# Reading an antibody interface with ribonuclease VapC

An arginine on a helix of the bacterial ribonuclease VapC meets both chains of our starting antibody Fv: the heavy chain lays aromatic rings against it, and the light chain offers it a negative charge. Let's explore the surface around it through a ranked series of variants. Every structure and outcome here is computed, with no measured affinity behind it.

Our target is VapC: MIVVDSDVLAYLHLPGEFTDEAERLLEADSDWHVPILWRSEFRNILAGYLRRGVLSFDRACAIQREAEELLNGGEHEVDSMQVLELVRASDCSAYDCEFAAVAQALGATLVTTDAKLLKAFPAITRSLVAR

Our starting design is: VH: EVQLVESGGGLVQPGRSLRLSCTASGFTSNIRQISWVRQAPGKGLEWVAEIVKQTFWVHTEYAESVKGRFTISRDDSKSIVYLQMNSLRTEDTALYYCTRFPEKFIPGTPGTVAVMDVWGKGTTVTVSS VL: DIQMTQSPSSVSASVGDRVTITCRASQSILNLLNWYQQKPGKAPKLLIYAASNLESGVPSRFSGSGSGTDFTLTISSLQPEDFASYFCQQYRKDRWTFGGGTKVEME

Predicted complex (target, then binder):
């Protein structure tokens, strides 16, 4: 089981630079976990595509639906005090710290491309991109 | 780096069919977003068709001028994209390019733009009686 | 569909001249406009992306501006290698549109 951030989900569901890496990650471990915040972040990514006119509305809806199906049973509420402790210990946003909080709670690795998360929490994070 | 090579062009009569191939090679050959763009002699660029391959979906889109006559497809095992051109017309005479169109990050903003950054050299299709 | 109207269709210019090319979209495309250069007998080459950002390796004499519907490509001091055709381009709702092109020729 692993935790993934919203950018890893975006690479899996939308064309992007690291889609191959995200697909290999899914092949290696299909048990993905996220904070419930992920829904709001992913919708915001899709909203950007919609405002730019890159995606049709029907495709954006289908993509959100597919992502929610993938993560069914893997969505977690987070402890606010745990999140604030991670914020205090780092330069990461509270939003990013929710992903780290899920990883701590599950004893799982957070896979990310975010340099701040990798620097702040090296013991529980791993880069999506090979070092 | 990615290199794209088109093939399959030639001289054909109106109403006939032709299949173009776009082969990807280089350090990464898993090309997900391919478009066909044509250029009639002495004319501008005209988008023809695109194929987007993602983990859970494949999307194709066509210019109105070719919809119903042309079909874009891919063979992922060979890193080849095909353009099947049926019911060819004289106005389909052009140099046909394949190109990839990744998303680029826009400096200073949290957004991307699709660009056609790698182009093949093209393959010539001539439709004449 | 979004129409891209590019002008002029051709321009005769000399080395050292300032050349300005315009592109107008039939509806707003924000800043999501690209410029391409095509030399005779060659494939197009990405020049500018998202209205104003130079692609790596593109000389600083090229610049782009505009947003919404009106966009401009400027060559501040034309060089011999800049005699070519130039195309604007947009991508919206999975569909591409090119402008008609501008041929920059030696006077």
């Amino acid at each position: 089981m692993i935790v993934v951030d919203s950018d890893v989900l975006a690479y899996l569901h939308l064309p992007g630079e690291f889609t191959d890496e995200a697909e290999r990650l899914l092949e290696a471990d299909s048990d993905w976990h996220v904070p419930i915040l992920w829904r709001s972040e992913f919708r915001n990514i899709l909203a950007g595509y919609l405002r730019r006119g890159v995606l049709s509305f029907d495709r954006a809806c289908a993509i959100q639906r597919e992502a929610e199906e993938l993560l069914n049973g893997g969505e977690h509420e987070v402890d606010s005090m745990q999140v604030l402790e991670l914020v205090r210990a780092s330069d990461c946003s509270a939003y990013d710290c929710e992903f780290a909080a899920v990883a701590q709670a599950l004893g799982a690795t957070l896979v990310t491309t975010d340099a701040k998360l990798l620097k702040a929490f090296p013991a529980i994070t791993r880069s999506l991109v090979a070092r | 780096e990615v290199q794209l090579v088109e093939s399959g062009g030639g001289l054909v009569q109106p109403g006939r069919s032709l299949r173009l191939s776009c082969t990807a090679s280089g350090f990464t050959s898993n090309i997900r977003q391919i478009s066909w763009v044509r250029q009639a002699p002495g004319k501008g660029l005209e988008w023809v068709a695109e194929i987007v391959k993602q983990t859970f979906w494949v999307h194709t889109e066509y210019a109105e001028s070719v919809k119903g006559r042309f079909t874009i497809s891919r063979d992922d095992s060979k890193s080849i994209v095909y353009l099947q051109m049926n019911s060819l017309r004289t106005e389909d005479t052009a140099l046909y390019y394949c190109t990839r169109f990744p998303e680029k990050f826009i400096p200073g903003t949290p957004g991307t733009v699709a660009v056609m950054d790698v182009w093949g050299k093209g393959t010539t299709v001539t439709v004449s009686s | 569909d979004i129409q891209m109207t590019q002008s002029p269709s051709s321009v005769s210019a000399s080395v050292g001249d300032r050349v300005t090319i315009t592109c107008r979209a039939s509806q707003s495309i924000l800043n999501l406009l690209n410029w391409y250069q095509q030399k005779p007998g060659k494939a197009p080459k990405l020049l500018i992306y998202a209205a104003s950002n130079l692609e790596s390796g593109v000389p600083s004499r090229f610049s782009g501006s505009g947003s919404g519907t009106d966009f401009t490509l400027t060559i501040s001091s034309l060089q011999p290698e800049d005699f070519a055709s130039y195309f604007c381009q947009q991508y919206r709702k999975d569909r591409w549109t090119f402008g008609g092109g501008t041929k920059v020729e030696m006077e």

H: and L: mark the antibody's heavy and light chains, while unprefixed residues, like that arginine, Arg59, belong to the target. Numbering is sequential along each chain. Each round modifies the running best, so try guessing as we go.

## Round 1: H:Arg32Ser

We begin in CDR-H1, where H:Arg32 rests on Thr19 and forms salt bridges with Asp20 and Glu23. Serine versus the running best: weaker predicted binding. The variant cannot be placed reliably, but a short, neutral side chain presumably forfeits those charge pairs.

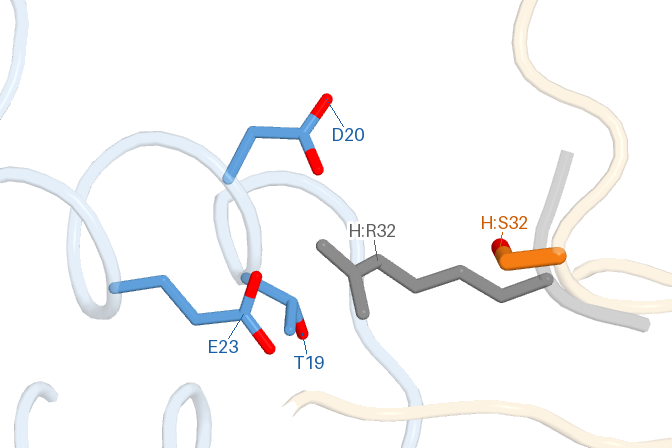
H:Arg32Ser beside Thr19, Asp20 and Glu23, with the old side chain gray, the new one orange and target residues blue. Each close-up shows one of several predicted models, with close polar atoms joined by dashes; the text counts only contacts that most of the models share.

## Round 2: L:Arg92His

In CDR-L3, L:Arg92 touches Gly53 and hydrogen-bonds to the backbone of Arg52. Histidine appears beneficial to modelled binding, and we carry it forward.

It still touches Gly53 and now bonds to that residue's backbone. Elsewhere, H:Phe56 gains Leu26 and Leu70, while H:Asn30 leaves Asp20. Less positive charge near Arg52 may help, as may the added packing.

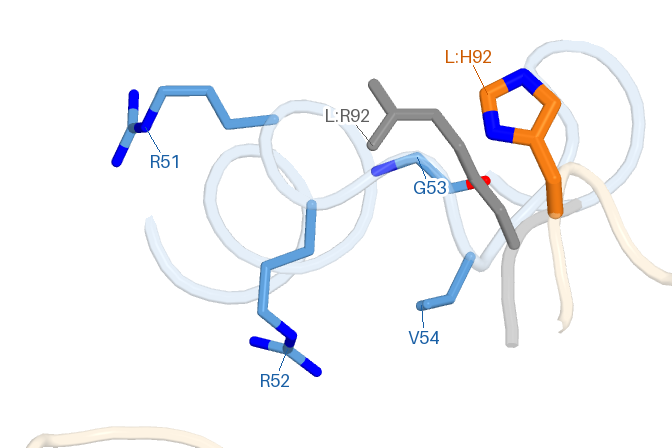
L:Arg92His with Arg51, Arg52, Gly53 and Val54.

## Round 3: H:Ser29Val

H:Ser29, in CDR-H1, only grazes Asp20. Bearing valine here, the antibody is predicted to bind less strongly. Valine finds no lasting partner, and distant contacts disappear, including H:Phe56 with Leu70 and a hydrogen bond from L:Asp94 to Ser56. The local contacts don't explain why.

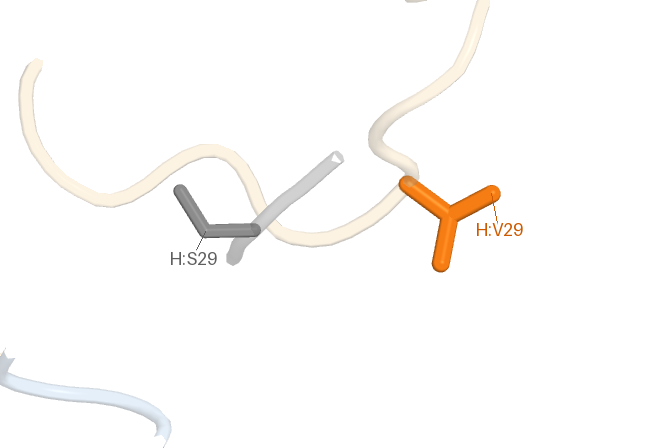
H:Ser29Val, with no target residue near enough to draw.

## Round 4: H:Phe56Tyr

Now to CDR-H2, where H:Phe56 lies against Leu12, His13, Leu26 and Leu70. Tyrosine versus the running best: far weaker, by prediction. We have no dependable structure, but this leucine-rich patch may offer a buried hydroxyl little in exchange for its lost water.

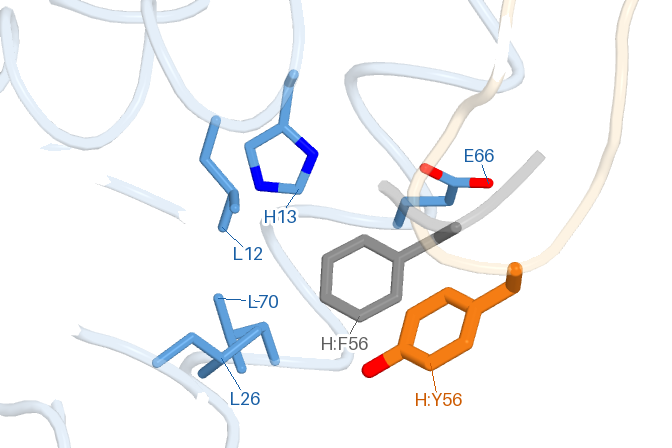
H:Phe56Tyr among Leu12, His13, Leu26, Glu66 and Leu70.

## Round 5: H:Phe56His

Next, histidine replaces the same phenylalanine on the same patch. It appears highly detrimental to computed binding. Its contacts are uncertain, though a smaller, more polar ring is probably a poor match for leucines.

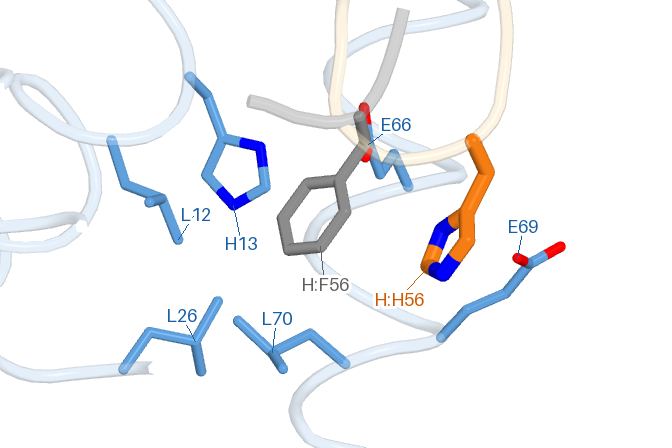
H:Phe56His among Leu12, His13, Leu26, Glu66, Glu69 and Leu70.

## Round 6: H:Trp57Leu

Next door, H:Trp57 leans on Arg59 and Ile63. With leucine, the antibody is expected to bind about as strongly, so tryptophan stays.

Leucine touches Ala62, Ile63 and Glu66, and its backbone bonds to Glu66. These contacts may offset the hydrogen bonds that H:Gln54 and H:Thr55 lose.

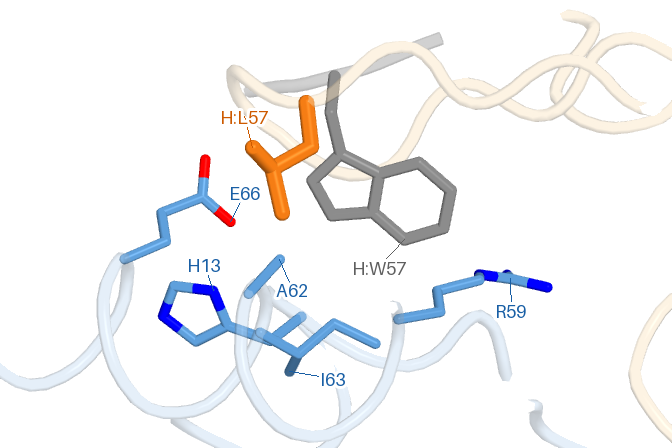
H:Trp57Leu with His13, Arg59, Ala62, Ile63 and Glu66.

## Round 7: H:Arg32Gly

We return to H:Arg32, still on Thr19 and paired with Asp20 and Glu23. Glycine versus the running best: far weaker predicted binding. No trustworthy pose emerges. Removing the side chain should erase the salt bridges and may also loosen the loop.

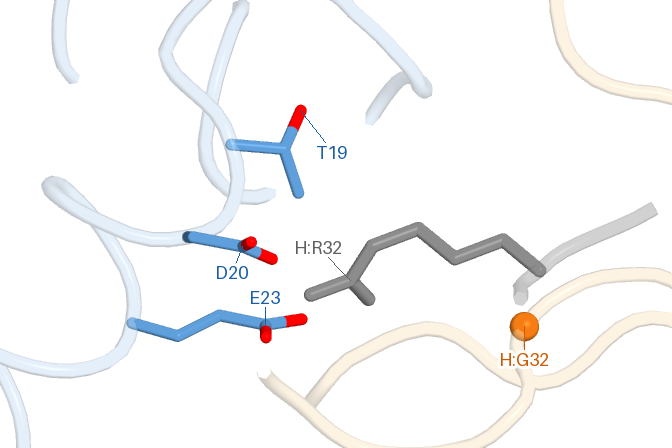
H:Arg32Gly beside Thr19, Asp20 and Glu23.

## Round 8: H:Gln54Lys and H:Phe56Lys

In CDR-H2, H:Gln54 bonds to the backbone of Tyr11, Leu12 and Leu14 and touches His13 through Pro15, while H:Phe56 covers the leucine patch. The lysine pair appears severely detrimental to modelled binding.

Neither lysine can be located with confidence. A charge among leucines and disrupted hydrogen bonds are both plausible costs, and we cannot separate them.

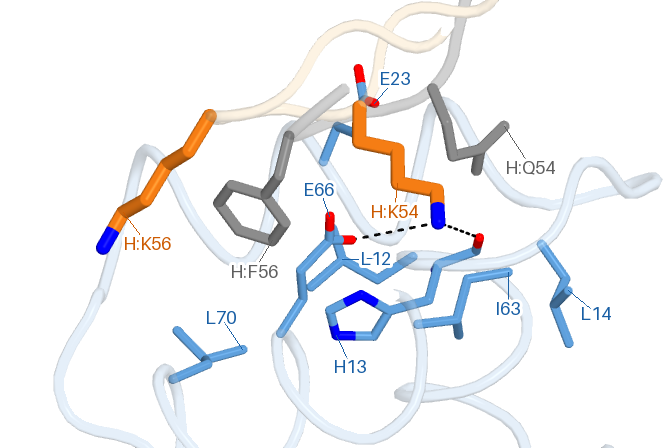
H:Gln54Lys and H:Phe56Lys with Leu12, His13, Leu14, Glu23, Ile63, Glu66 and Leu70.

## Round 9: L:Leu32Phe and L:Asp94Phe

L:Leu32, in CDR-L1, touches Arg52. L:Asp94, in CDR-L3, hydrogen-bonds with Val54 and Ser56 and forms a salt bridge with Arg59. Bearing both phenylalanines, the antibody is predicted to bind less strongly.

The new arrangement is unresolved. Losing aspartate's polar interactions is a likely cause, though extra bulk at L:32 could contribute.

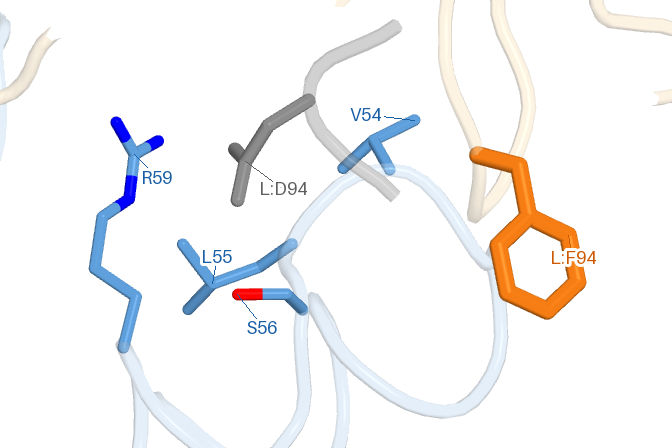
L:Asp94Phe beside Val54, Leu55, Ser56 and Arg59.

## Round 10: H:Phe56Leu

What about leucine where H:Phe56 meets Leu12, His13, Leu26 and Leu70? Against the running best: weaker, by prediction. Again we lack a reliable pose. The penalty is milder than with tyrosine or histidine, suggesting that nonpolar character matters and that phenylalanine fills the space better.

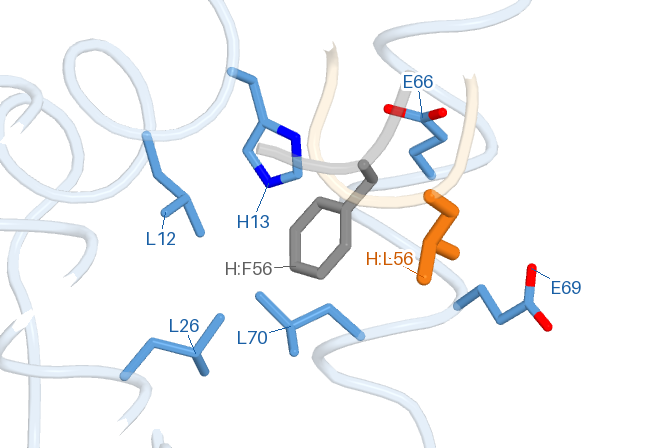
H:Phe56Leu among Leu12, His13, Leu26, Glu66, Glu69 and Leu70.

## Round 11: H:Arg32Ser

Serine again replaces the arginine that meets Thr19, Asp20 and Glu23, this time with L:His92 present. It appears highly detrimental to computed binding. Lost salt bridges remain the likely reason, but without a settled structure we cannot explain the larger penalty.

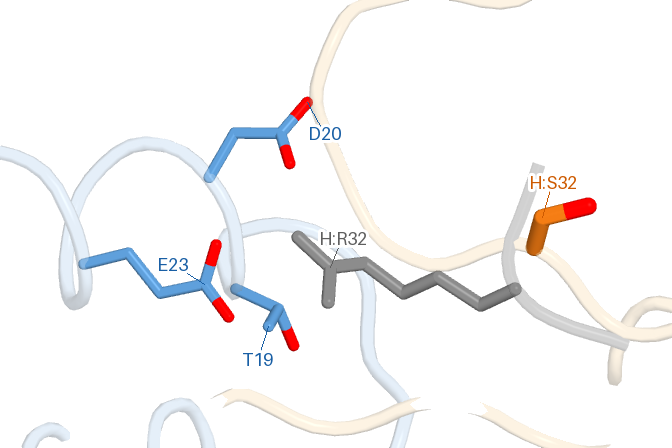
H:Arg32Ser with Thr19, Asp20 and Glu23.

## Round 12: H:Glu103Phe and L:Lys93Asn

H:Glu103, in CDR-H3, has no consistent target partner, while L:Lys93, in CDR-L3, pairs backbone to backbone with Gly53 and Val54. Bearing both mutations, the antibody is predicted to bind more strongly, and both go forward.

H:Phe103 settles against Leu14, Tyr49 and Val54 and makes a backbone hydrogen bond with Pro15. L:Asn93 keeps the backbone pairing and adds contact with Ser56. Meanwhile, H:Gln54 loses its bonds to the target backbone, and the H:Thr55 backbone bonds to Glu66. Newly buried nonpolar surface is an attractive explanation, but neither mutation is tested alone.

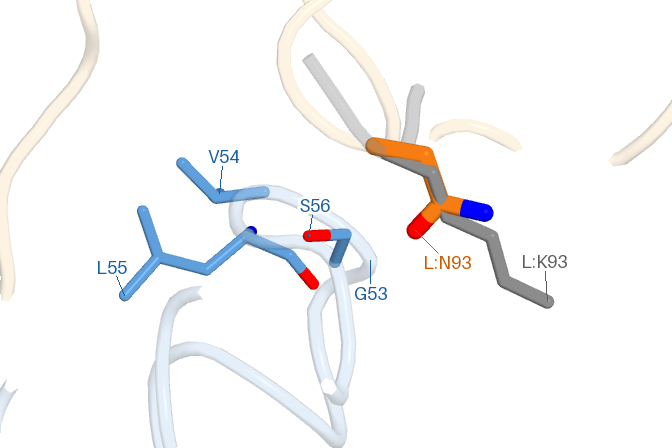
L:Lys93Asn along Gly53, Val54, Leu55 and Ser56.

## Round 13: H:Trp57Phe

By now H:Trp57 rests on Ala62 and Glu66, hydrogen-bonding to the latter. Phenylalanine versus the running best: roughly equivalent predicted binding, so we keep tryptophan. The smaller ring retains only Ala62, suggesting that tryptophan's extra contacts bring little net benefit.

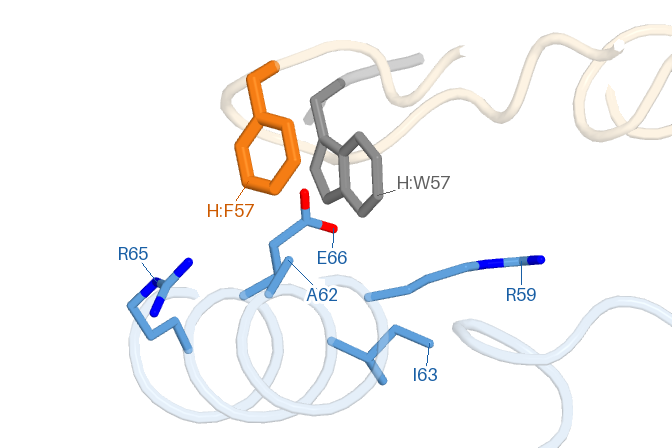
H:Trp57Phe with Arg59, Ala62, Ile63, Arg65 and Glu66.

## Round 14: H:Pro102Leu

In CDR-H3, H:Pro102 just brushes Pro15 and Gly16. Leucine appears beneficial to modelled binding and joins the running best.

It sits against Gly16, while H:Arg32 gains a bond to the Leu12 backbone and H:Gln54 reaches Glu66. Longer reach may help, as may freeing the loop from proline's constraint.

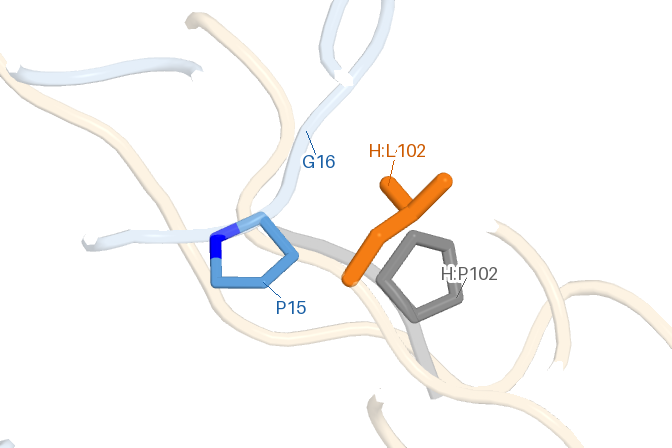
H:Pro102Leu beside Pro15 and Gly16.

## Round 15: H:Gln33Glu and L:Tyr91Arg

H:Gln33, in CDR-H1, touches Pro15, and L:Tyr91, in CDR-L3, touches Val54. Both hydrogen-bond to Arg59. With these two mutations, the antibody is expected to bind far less strongly.

H:Glu33 scarcely reaches Pro15, L:Arg91 puts positive charge near Arg59, and H:Phe103 loses Leu14 and Tyr49. Repulsion and lost hydrogen bonds probably contribute, though each mutation's share is unknown.

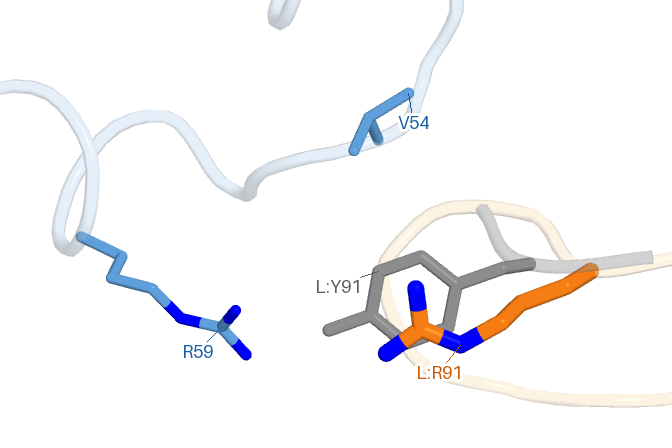
L:Tyr91Arg beside Val54 and Arg59.

## Round 16: L:Tyr91Ile

Here only L:Tyr91, the partner of Val54 and Arg59, changes. Isoleucine versus the running best: far weaker, by prediction. Its placement is uncertain, but it cannot supply tyrosine's ring or hydroxyl. Since isoleucine is neutral, this position seems to need more than freedom from repulsion.

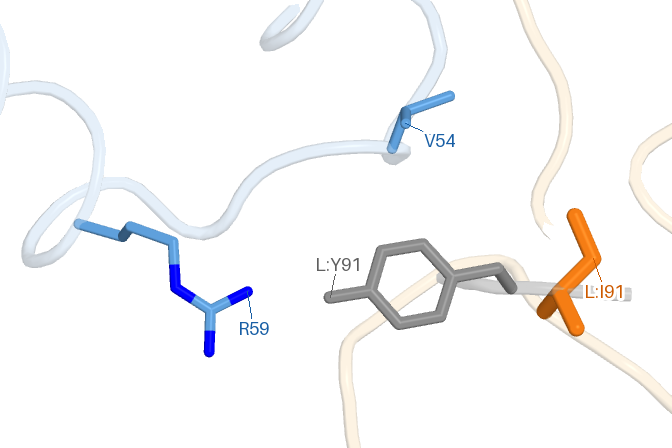
L:Tyr91Ile beside Val54 and Arg59.

## Round 17: H:Thr55Leu

Back in CDR-H2, H:Thr55 holds Glu66 through a backbone hydrogen bond. Leucine appears beneficial to computed binding, and we keep it.

That bond survives, and the side chain now meets Leu12, His13, Leu26, Glu66 and Leu70. New hydrogen bonds also join H:Gln33 to Pro15, H:Gln54 to Glu66 and the H:Phe105 backbone to Glu17. A larger nonpolar side chain probably covers the leucine patch better than threonine can.

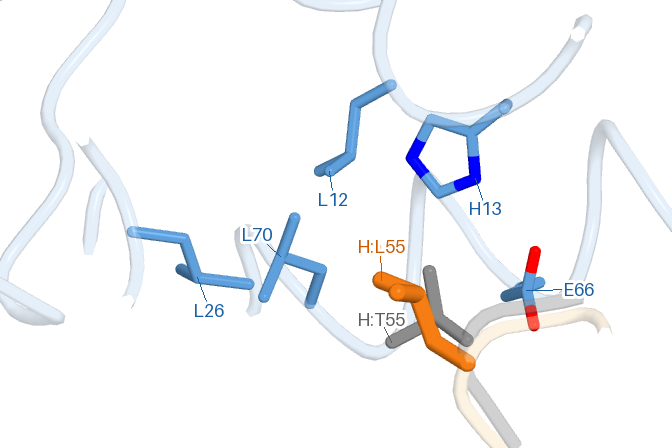
H:Thr55Leu among Leu12, His13, Leu26, Glu66 and Leu70.

## The mutations together

Our overall best carries H:Thr55Leu, H:Pro102Leu, H:Glu103Phe, L:Arg92His and L:Lys93Asn. It ranks far above the start in predicted binding, and its interface is modelled with confidence.

Its sequence is: VH: EVQLVESGGGLVQPGRSLRLSCTASGFTSNIRQISWVRQAPGKGLEWVAEIVKQLFWVHTEYAESVKGRFTISRDDSKSIVYLQMNSLRTEDTALYYCTRFLFKFIPGTPGTVAVMDVWGKGTTVTVSS VL: DIQMTQSPSSVSASVGDRVTITCRASQSILNLLNWYQQKPGKAPKLLIYAASNLESGVPSRFSGSGSGTDFTLTISSLQPEDFASYFCQQYHNDRWTFGGGTKVEME

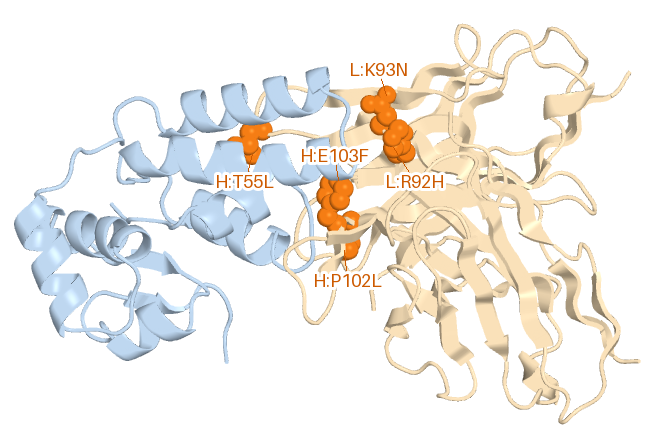
The whole final complex, with VapC pale blue, the antibody pale orange and side chains that differ from the start as orange spheres.

## What VapC asks of a binder

The predictions favor nonpolar cover for Leu12, Leu26 and Leu70. H:Phe56 supplies it early on, when more polar replacements fare very poorly and even leucine falls short. In the final model H:Leu55 holds that patch, and H:Phe56 lies against Glu66 and Glu69. In CDR-H3, they favor leucine at H:102 and phenylalanine at H:103, the latter tested only alongside L:Asn93.

At the charged sites, they favor complementary partners. H:Arg32 faces Glu23, while Arg59 is served by H:Gln33, L:Tyr91 and the acids H:Glu50 and L:Asp94. Beside Gly53, histidine is preferred to arginine at L:92. H:57 is more forgiving, accepting tryptophan, phenylalanine or leucine about equally.

For predicted binding, then, avoid trimming H:Arg32 to serine or glycine, placing valine at H:29, pushing polar groups into the leucine patch, or stripping Arg59 of its hydrogen-bonding partners.